The target is a response regulator transcription factor from Imperialibacter, or possibly one domain of it.

Target sequence: MNEARILICEDNEAVSTLTKFKLARAGYTSCDIAADGKVARKMIIETPYDLIITDIQMPFFSGLELITYIRNDLGRRTPVIILSSNTDENTVLEGFDREITEFLAKPIVPKELVRRVKKLLRRK

Starting binder sequence: MSIEERKRKLKERFEKLEREMGPLKSGDMVPRDVGKSNHEALIEELDKIDEKYQLKLQQNIGSSDHKMADILEEWLKKVEKKIEKFRQ

Backbone model:
């Protein structure tokens, strides 16, 4: 679905730029970027995103804290892709619903990112 | 040039590319034809470039902002050249 609103939570501007460009080429042209967890939280409150892609490590709020906030404080089931530089971090995320929370190892493989985005957006 | 000015110029170039790439994907119901096959080939080539530069960025995490800008600028030049060649 090409009109889906996606939030990219990533504090490295070069990485988020590449990620946004790949998603745009795949037809996801409504991508916003949040460079820290405070901005991300504010944007999530203000805008009903269809999917969130977040790094674990960000200033102010981690990606894990954002998921917890979305699920517990806002009561939303917005799908989330967590970007991890280490596969061991999958075990740290135990307790999240794996049908709406997926993990993707870094470095990001563009085709894998797009496949996960498509999968999660079909589940709604 | 300051890092702030470099970032602004890179952002402008990226936004221009994003606008130029938007028309290449017109929707899910577009009839398939020869022209669409050519666009798919371009997308595959751009994906290879993206994968290379995602790896290069990760290998350089912790480097200065100027180094990260260098890598992104290099990526932009390769993407711009590939799109230009495709449109000839």
């Amino acid at each position: 679905m090409n009109e889906a609103r996606i939030l990219i939570c990533e504090d490295n501007e070069a990485v988020s730029t590449l990620t946004k460009f790949k998603l745009a080429r795949a037809g996801y042209t409504s991508c916003d970027i949040a460079a820290d967890g405070k901005v991300a939280r504010k944007m999530i409150i203000e805008t009903p995103y269809d999917l969130i892609i977040t790094d674990i490590q960000m200033p102010f709020f981690s990606g894990l804290e954002l998921i917890t906030y979305i699920r517990n404080d806002l009561g939303r089931r917005t799908p989330v892709i967590i970007l991890s530089s280490n596969t061991d971090e999958n075990t740290v995320l135990e307790g999240f619903d794996r049908e709406i929370t997926e993990f993707l190892a870094k470095p990001i493989v563009p085709k894998e990112l797009v496949r996960r985005v498509k999968k999660l957006l079909r589940r709604k | 040039m300051s890092i702030e000015e470099r970032k602004r110029k890179l952002k402008e170039r990226f936004e221009k590319l994003e606008r130029e790439m938007g028309p290449l994907k017109s929707g899910d119901m577009v009839p398939r034809d020869v022209g669409k096959s050519n666009h798919e080939a371009l997308i595959e080539e751009l994906d290879k470039i993206d994968e290379k530069y995602q790896l290069k960025l990760q290998q350089n995490i912790g480097s200065s902002d100027h180094k990260m800008a260098d890598i992104l600028e290099e990526w932009l030049k390769k993407v711009e050249k590939k799109i230009e060649k495709f449109r000839q």

All structures and binding effects described here are computed predictions rather than measurements.

What happens when the binder takes Phe14Asp in its first helix and Gly27Ser in its second strand?

Prediction: Binding is predicted to be far weaker, and the starting design remains the parent. Binder Phe14 lies against target Thr17, Lys20 and Phe21, while binder Gly27 has no steady contact. The variant cannot be placed reliably. A charge in place of the ring may suit this partly hydrophobic patch poorly, but either replacement could be responsible.

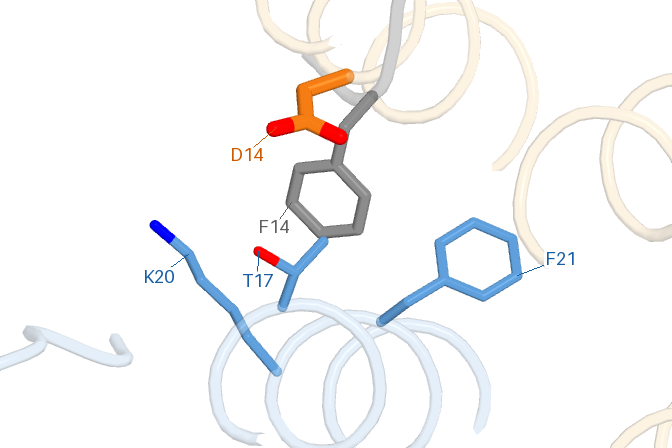
Phe14Asp is overlaid on the parent's pose, with the old side chain gray, the new one orange, and target Thr17, Lys20 and Phe21 blue. Dashes in these pictures mark polar contacts in a single prediction; some don't hold up in repeat predictions, and the text doesn't count them.

How does the binder fare with Lys25Tyr in a loop and Tyr53Phe in the second helix?

Prediction: It underperforms in silico and is set aside. In the parent, Lys25 rests on target Ala26 and Gly27, and Tyr53 only grazes target Leu18. The variant's position is uncertain, so contacts cannot explain the loss.

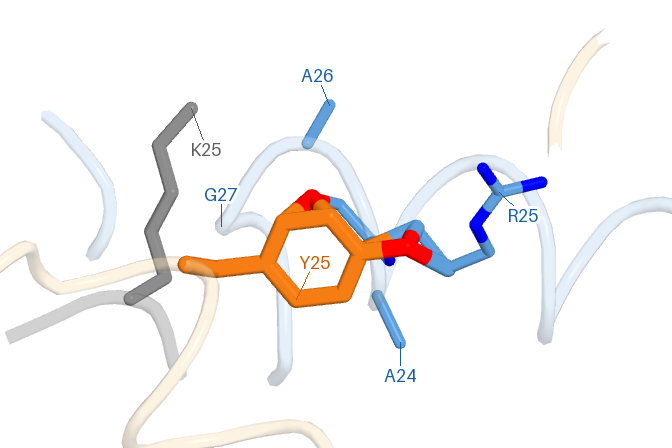
Lys25Tyr is shown beside target Ala24, Arg25, Ala26 and Gly27.

What follows from Glu18Lys in the first helix with Leu72Ala in the third?

Prediction: Predicted binding is much weaker, so the parent stays. Binder Glu18 touches target Ala24, and binder Leu72 covers target Ala14 and Thr17. No dependable arrangement emerges for the variant. Alanine would remove hydrophobic bulk, while lysine would add positive charge near target Lys20; either might hurt.

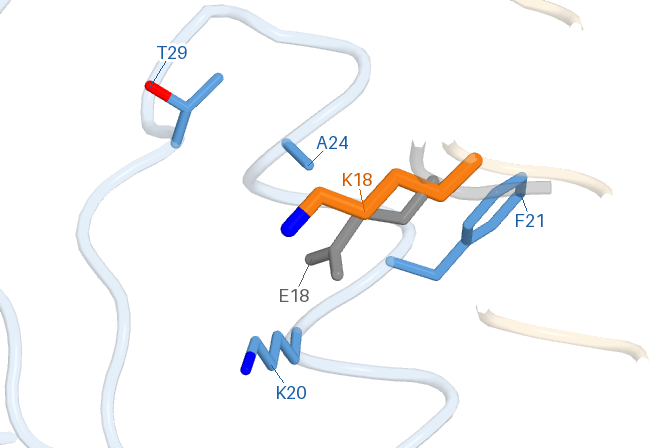
Glu18Lys appears with target Lys20, Phe21, Ala24 and Thr29.

What do the neighbouring second-helix replacements Leu46Thr and Asp47Gln do?

Prediction: They are predicted to destabilize the complex greatly, and neither is kept. Binder Leu46 lies against target Arg25, and Asp47 forms salt bridges with target Lys22 and Arg25. The variant has no trustworthy placement, but a smaller side chain and a lost negative charge plausibly match this basic patch less well.

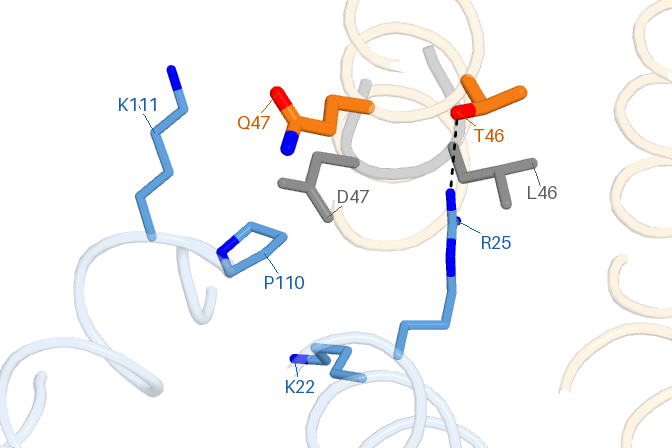
Leu46Thr and Asp47Gln are shown with target Lys22, Arg25, Pro110 and Lys111.

What is the effect of Gln54Met alone, in the second helix?

Prediction: This variant is predicted to bind far more tightly and becomes the parent. Gln54 touches target Leu18 and Ile108 and hydrogen bonds to Thr19. Met54 gives up that bond but contacts all three residues, plus target Val15 and Pro110. Its flexible, nonpolar chain probably fits this largely hydrophobic pocket better than an amide does. Nearby, binder Asp50 gains a salt bridge to target Lys22 and a contact with Pro110, which binder Glu51 releases.

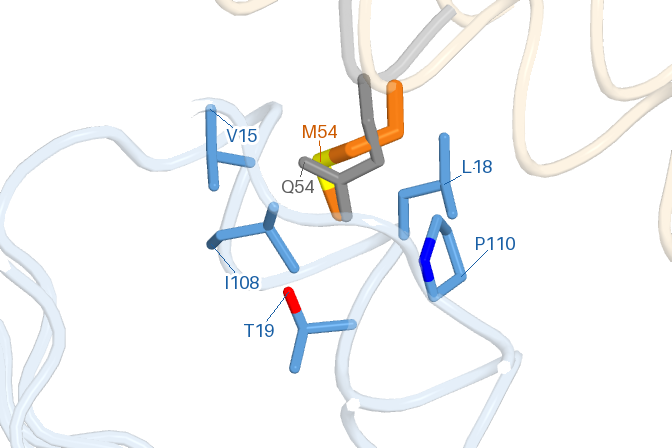
Gln54Met is shown among target Val15, Leu18, Thr19, Ile108 and Pro110.

How does this parent respond to Met54Asp together with Met68Phe in the third helix?

Prediction: The variant is far inferior by the score and is dropped. Asp54 trades methionine's pocket contacts for a salt bridge with target Lys22; the binder shifts, and its Asp47 loses its own bridge to that lysine. Phe68 touches target Ala14 just as Met68 does, so the vacated pocket is the likelier cause.

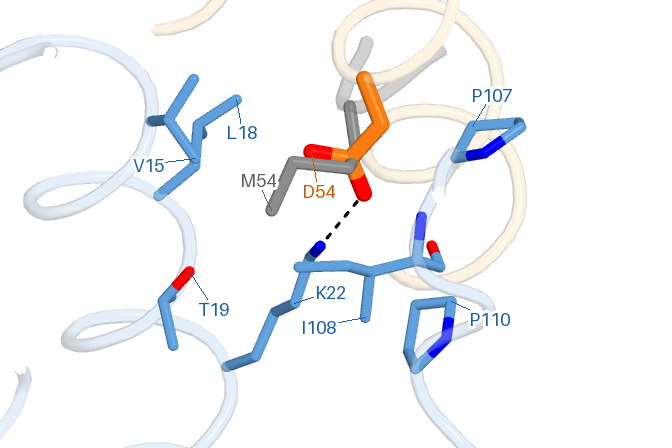
Met54Asp appears with target Val15, Leu18, Thr19, Lys22, Ile108 and Pro110.

What if Asp50Tyr in the second helix accompanies Leu72His?

Prediction: Much weaker binding is expected, and the parent stands. Tyr50 touches target Leu18, Lys22 and Pro110 but cannot reproduce aspartate's salt bridges to Lys22 and Arg25. His72 still meets target Ala14 and Thr17, though with a more polar side chain, and binder Lys7 loses its bridge to target Glu13. Lost charge pairing and poorer hydrophobic packing may both contribute.

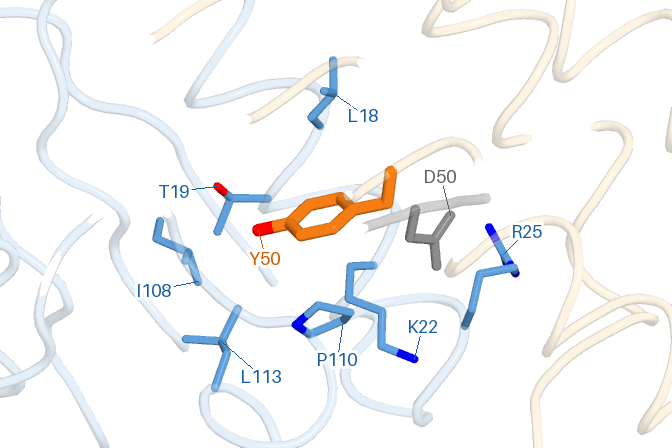
Asp50Tyr is shown near target Leu18, Lys22, Arg25 and Pro110.

How do Leu55Phe in the second helix and Ile61Phe in the following loop compare with the parent?

Prediction: The pair underperforms in silico and is not retained. Phe55 keeps leucine's contact with target Pro107. Phe61 settles against target Asn12, whereas Ile61 only brushes Asn12 and Val15. These contacts do not account for the decline.

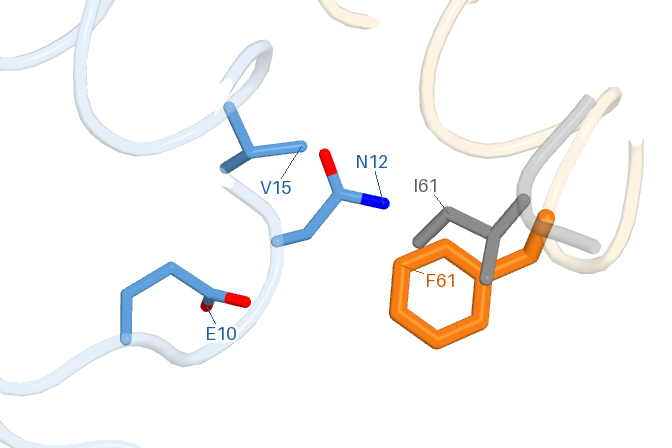
Ile61Phe appears beside target Glu10, Asn12 and Val15.

What does Gln58Ala, late in the second helix, change?

Prediction: Predicted binding is about the same, and the parent keeps Gln58. Glutamine touches target Pro107 and Ile108 and hydrogen bonds to the Ile108 backbone, while alanine scarcely reaches Pro107. That bond apparently adds little overall, perhaps because water can replace it, although a new contact between binder Ile61 and target Asn12 may compensate.

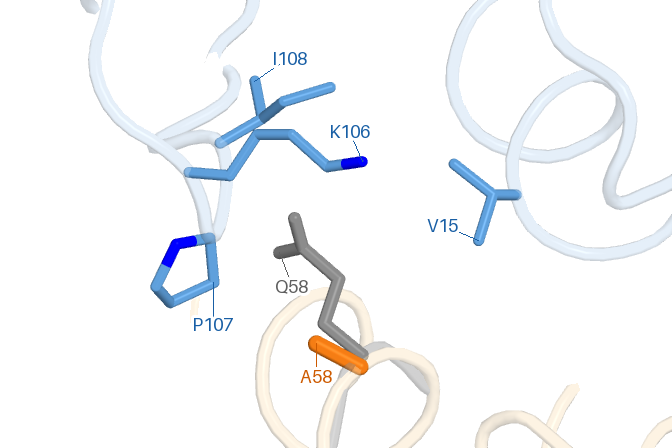
Gln58Ala is shown with target Val15, Lys106, Pro107 and Ile108.

What comes of Leu17Phe in the first helix with Gln58Leu?

Prediction: The variant is roughly level by the score and is not adopted. Binder Phe17, like leucine, meets target Phe21. Leu58 retains target Pro107 but loses the bond to Ile108, again suggesting that it is dispensable. Binder Leu76 gains contact with target Phe21 as binder Met21 loses it.

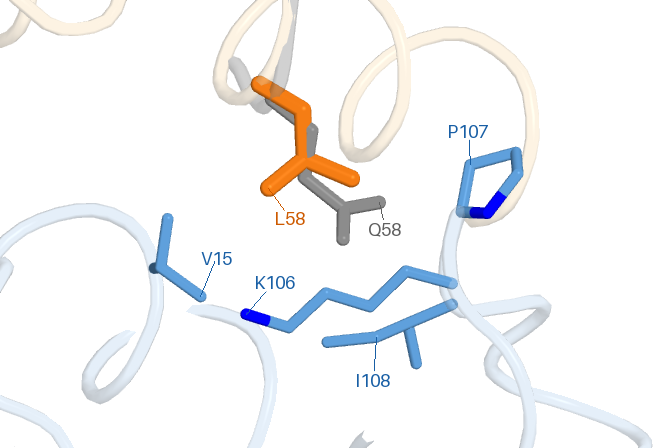
Gln58Leu appears with target Val15, Lys106, Pro107 and Ile108.

How does the complex respond to Asp50Ser and Met68Tyr?

Prediction: The pair is predicted to destabilize it severely and is discarded. Ser50 loses the salt bridges to target Lys22 and Arg25 and the contact with Pro110. Tyr68 only skims target Asn12 and Ala14, and binder Lys7 again parts from target Glu13. A new bridge from binder Glu18 to target Lys20 does not make up the difference. Both variants lacking Asp50 point to a role for its charge, though neither isolates it.

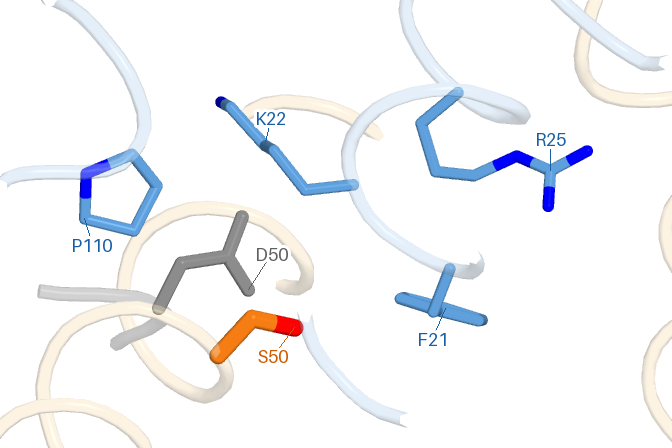
Asp50Ser is shown near target Phe21, Lys22, Arg25 and Pro110.

What does Glu18Ile do on its own?

Prediction: Computed binding is essentially unchanged, and the parent stays. Ile18 keeps the contact with target Ala24 and adds Phe21, while binder Lys25 comes close to the like charge of target Lys118. These effects may cancel; in any case, binder position 18 does not seem to need an acid.

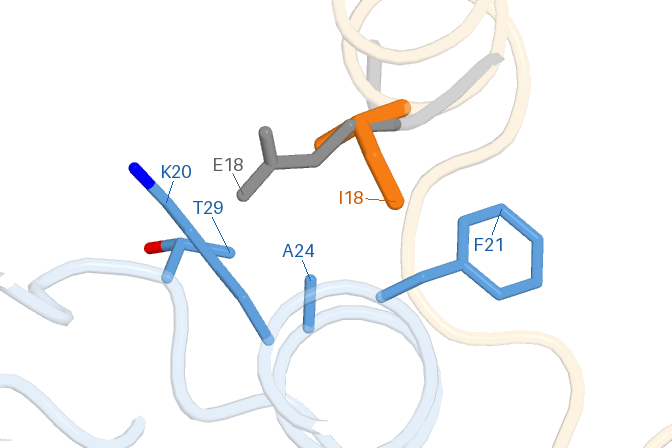
Glu18Ile appears beside target Lys20, Phe21, Ala24 and Thr29.

What results from combining Met54Arg with Gln58Leu?

Prediction: The variant is predicted to bind far more weakly and is rejected. It cannot be positioned with confidence, so its contacts are unknown. Since Leu58 is tolerated alongside Phe17, suspicion falls on Arg54, which would bring a charge into methionine's pocket around target Leu18 and Ile108.

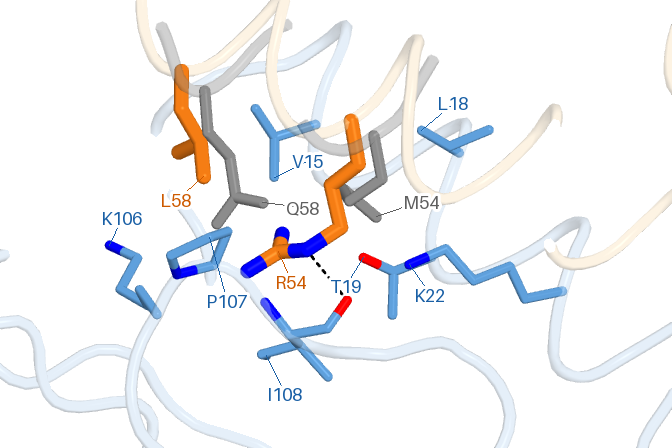
Met54Arg and Gln58Leu are shown with target Val15, Leu18, Thr19, Lys22, Pro107 and Ile108.

How does a variant carrying Phe14Trp and Leu72Pro perform?

Prediction: It underperforms heavily in silico, leaving the parent in place. Trp14 touches target Thr17, as Phe14 does in this parent. Pro72 loses target Thr17 and hardly reaches Ala14. Proline also lacks the backbone hydrogen that helical bonding needs, making it the more plausible cause, though it is not tested alone.

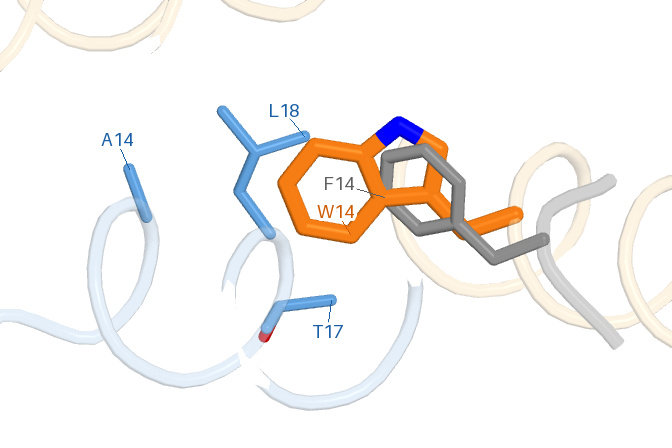
Phe14Trp appears with target Ala14, Thr17 and Leu18.

What about Leu17Met with Glu51Val, in the first and second helices respectively?

Prediction: Predicted binding is weaker, and neither replacement carries forward. Met17 preserves the contact with target Phe21. Glu51 rests on target Val109, whereas the shorter valine only grazes Val109 and Pro110. Reduced reach or valine's lower preference for helices may matter, but Met17 cannot be excluded.

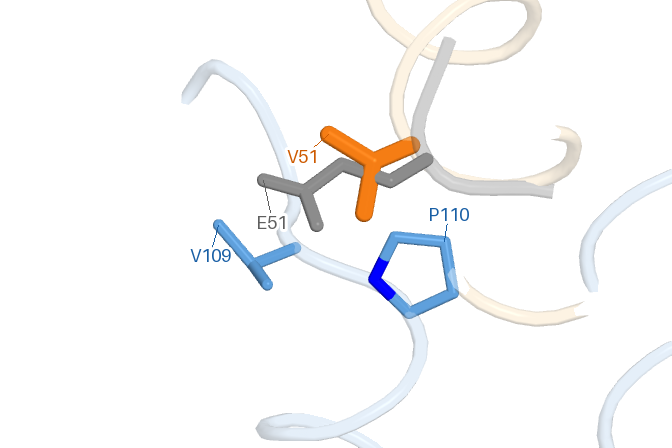
Glu51Val is shown beside target Val109 and Pro110.

What is the outcome of Leu57Val in the second helix?

Prediction: The variant about matches the parent in silico, and Leu57 stays. Valine still reaches target Ala14, Val15 and Leu18, which may be why the smaller side chain is tolerated. Elsewhere, binder Met29 gains a backbone hydrogen bond with target Arg25, while binder Asp50 and Glu51 lose touch with target Pro110 and Val109, respectively.

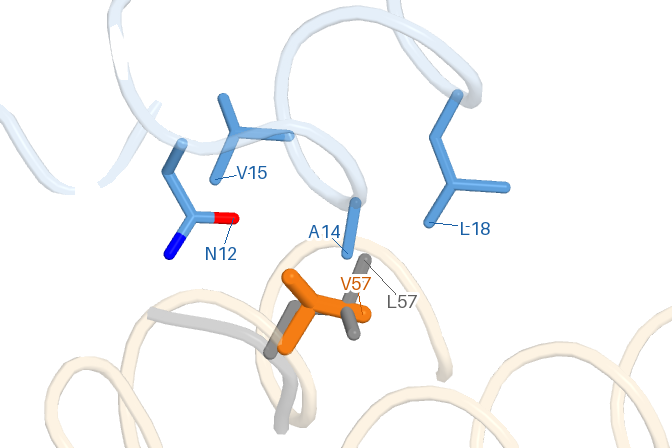
Leu57Val appears among target Asn12, Ala14, Val15 and Leu18.

What happens with Phe14Gln and Glu18Tyr, a turn apart on the first helix?

Prediction: The variant is superior by the score and becomes the parent. Gln14 touches target Phe21 instead of Thr17, and Tyr18 spans target Ala24 and Thr29. In the binder's second strand, Gly27 and Met29 gain backbone hydrogen bonds to target Gly27 and Arg25, respectively. Tyrosine's reach and this backbone pairing may explain the gain, but the two replacements cannot be credited separately.

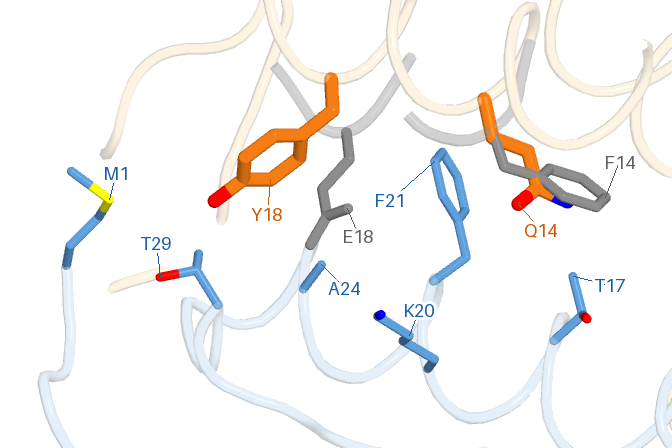
Phe14Gln and Glu18Tyr are shown with target Thr17, Lys20, Phe21, Ala24 and Thr29.

How does this parent fare with the reversal Gln14Phe plus Trp75Tyr in the third helix?

Prediction: Together they are predicted to stabilize the complex, and both carry forward. Phe14 contacts target Thr17 as well as Phe21. Tyr75 keeps tryptophan's contacts with target Leu18 and Phe21 and adds a hydrogen bond to Arg25, while binder Asp47 gains a salt bridge to target Lys111. A ring with a hydroxyl seems well suited to this boundary between hydrophobic and charged surface, although the restored Phe14 may also contribute.

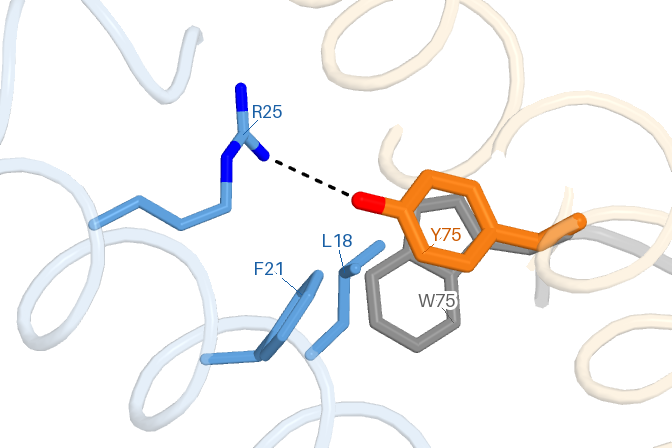
Trp75Tyr appears beside target Leu18, Phe21 and Arg25.

What does Met68Leu do in the third helix?

Prediction: Expected binding hardly changes, so the parent keeps Met68. Both side chains lie against target Ala14, suggesting that either nonpolar residue can supply this small contact.

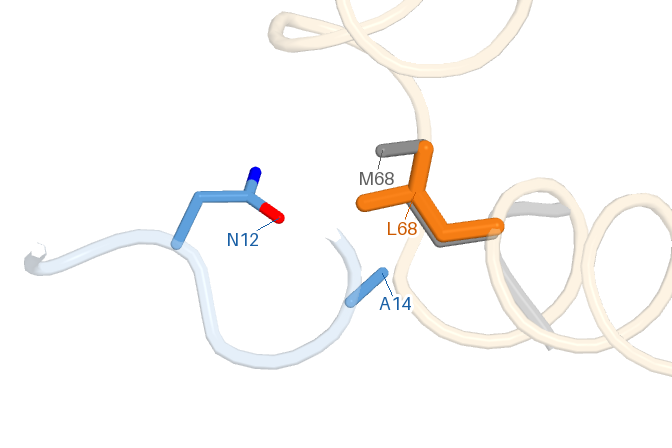
Met68Leu is shown with target Asn12 and Ala14.

The best design overall carries Glu18Tyr, Gln54Met and Trp75Tyr. It is predicted to bind far more tightly than the starting design, with a confidently modelled interface.

Final binder sequence: MSIEERKRKLKERFEKLYREMGPLKSGDMVPRDVGKSNHEALIEELDKIDEKYMLKLQQNIGSSDHKMADILEEYLKKVEKKIEKFRQ

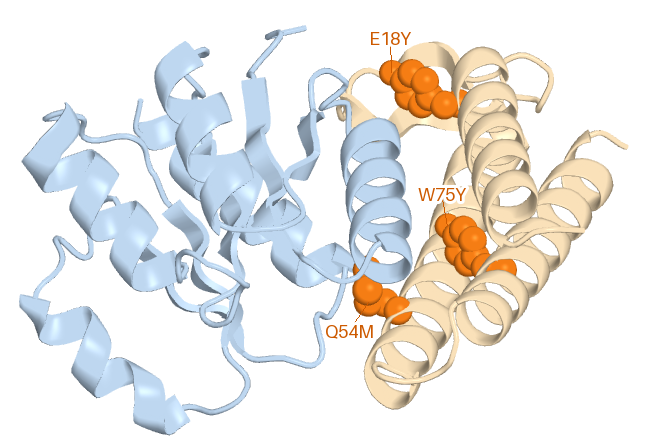
The whole final complex shows the target in pale blue and the binder in pale orange, with the side chains that differ from the start as orange spheres.

Against this target, the predictions most clearly favor a flexible, nonpolar side chain such as methionine at binder position 54, in the pocket formed by target Leu18, Thr19, Ile108 and Pro110. On evidence from paired replacements, they also favor acids at binder positions 47 and 50, facing the basic patch of target Lys22, Arg25 and Lys111, and leucine at 72, over target Ala14 and Thr17. The preferred aromatic set is binder Phe14 against target Thr17 and Phe21, Tyr18 reaching target Ala24 and Thr29, and Tyr75 linking target Leu18 and Phe21 with Arg25.

The binder has more latitude at 57, 58 and 68, where valine, alanine and leucine, respectively, leave predicted binding about the same. Although these replacements are all seen in pairs, the predictions argue against a charge at 54, aspartate at 14, removing the acids at 47 or 50, and small, polar or helix-breaking residues at 72.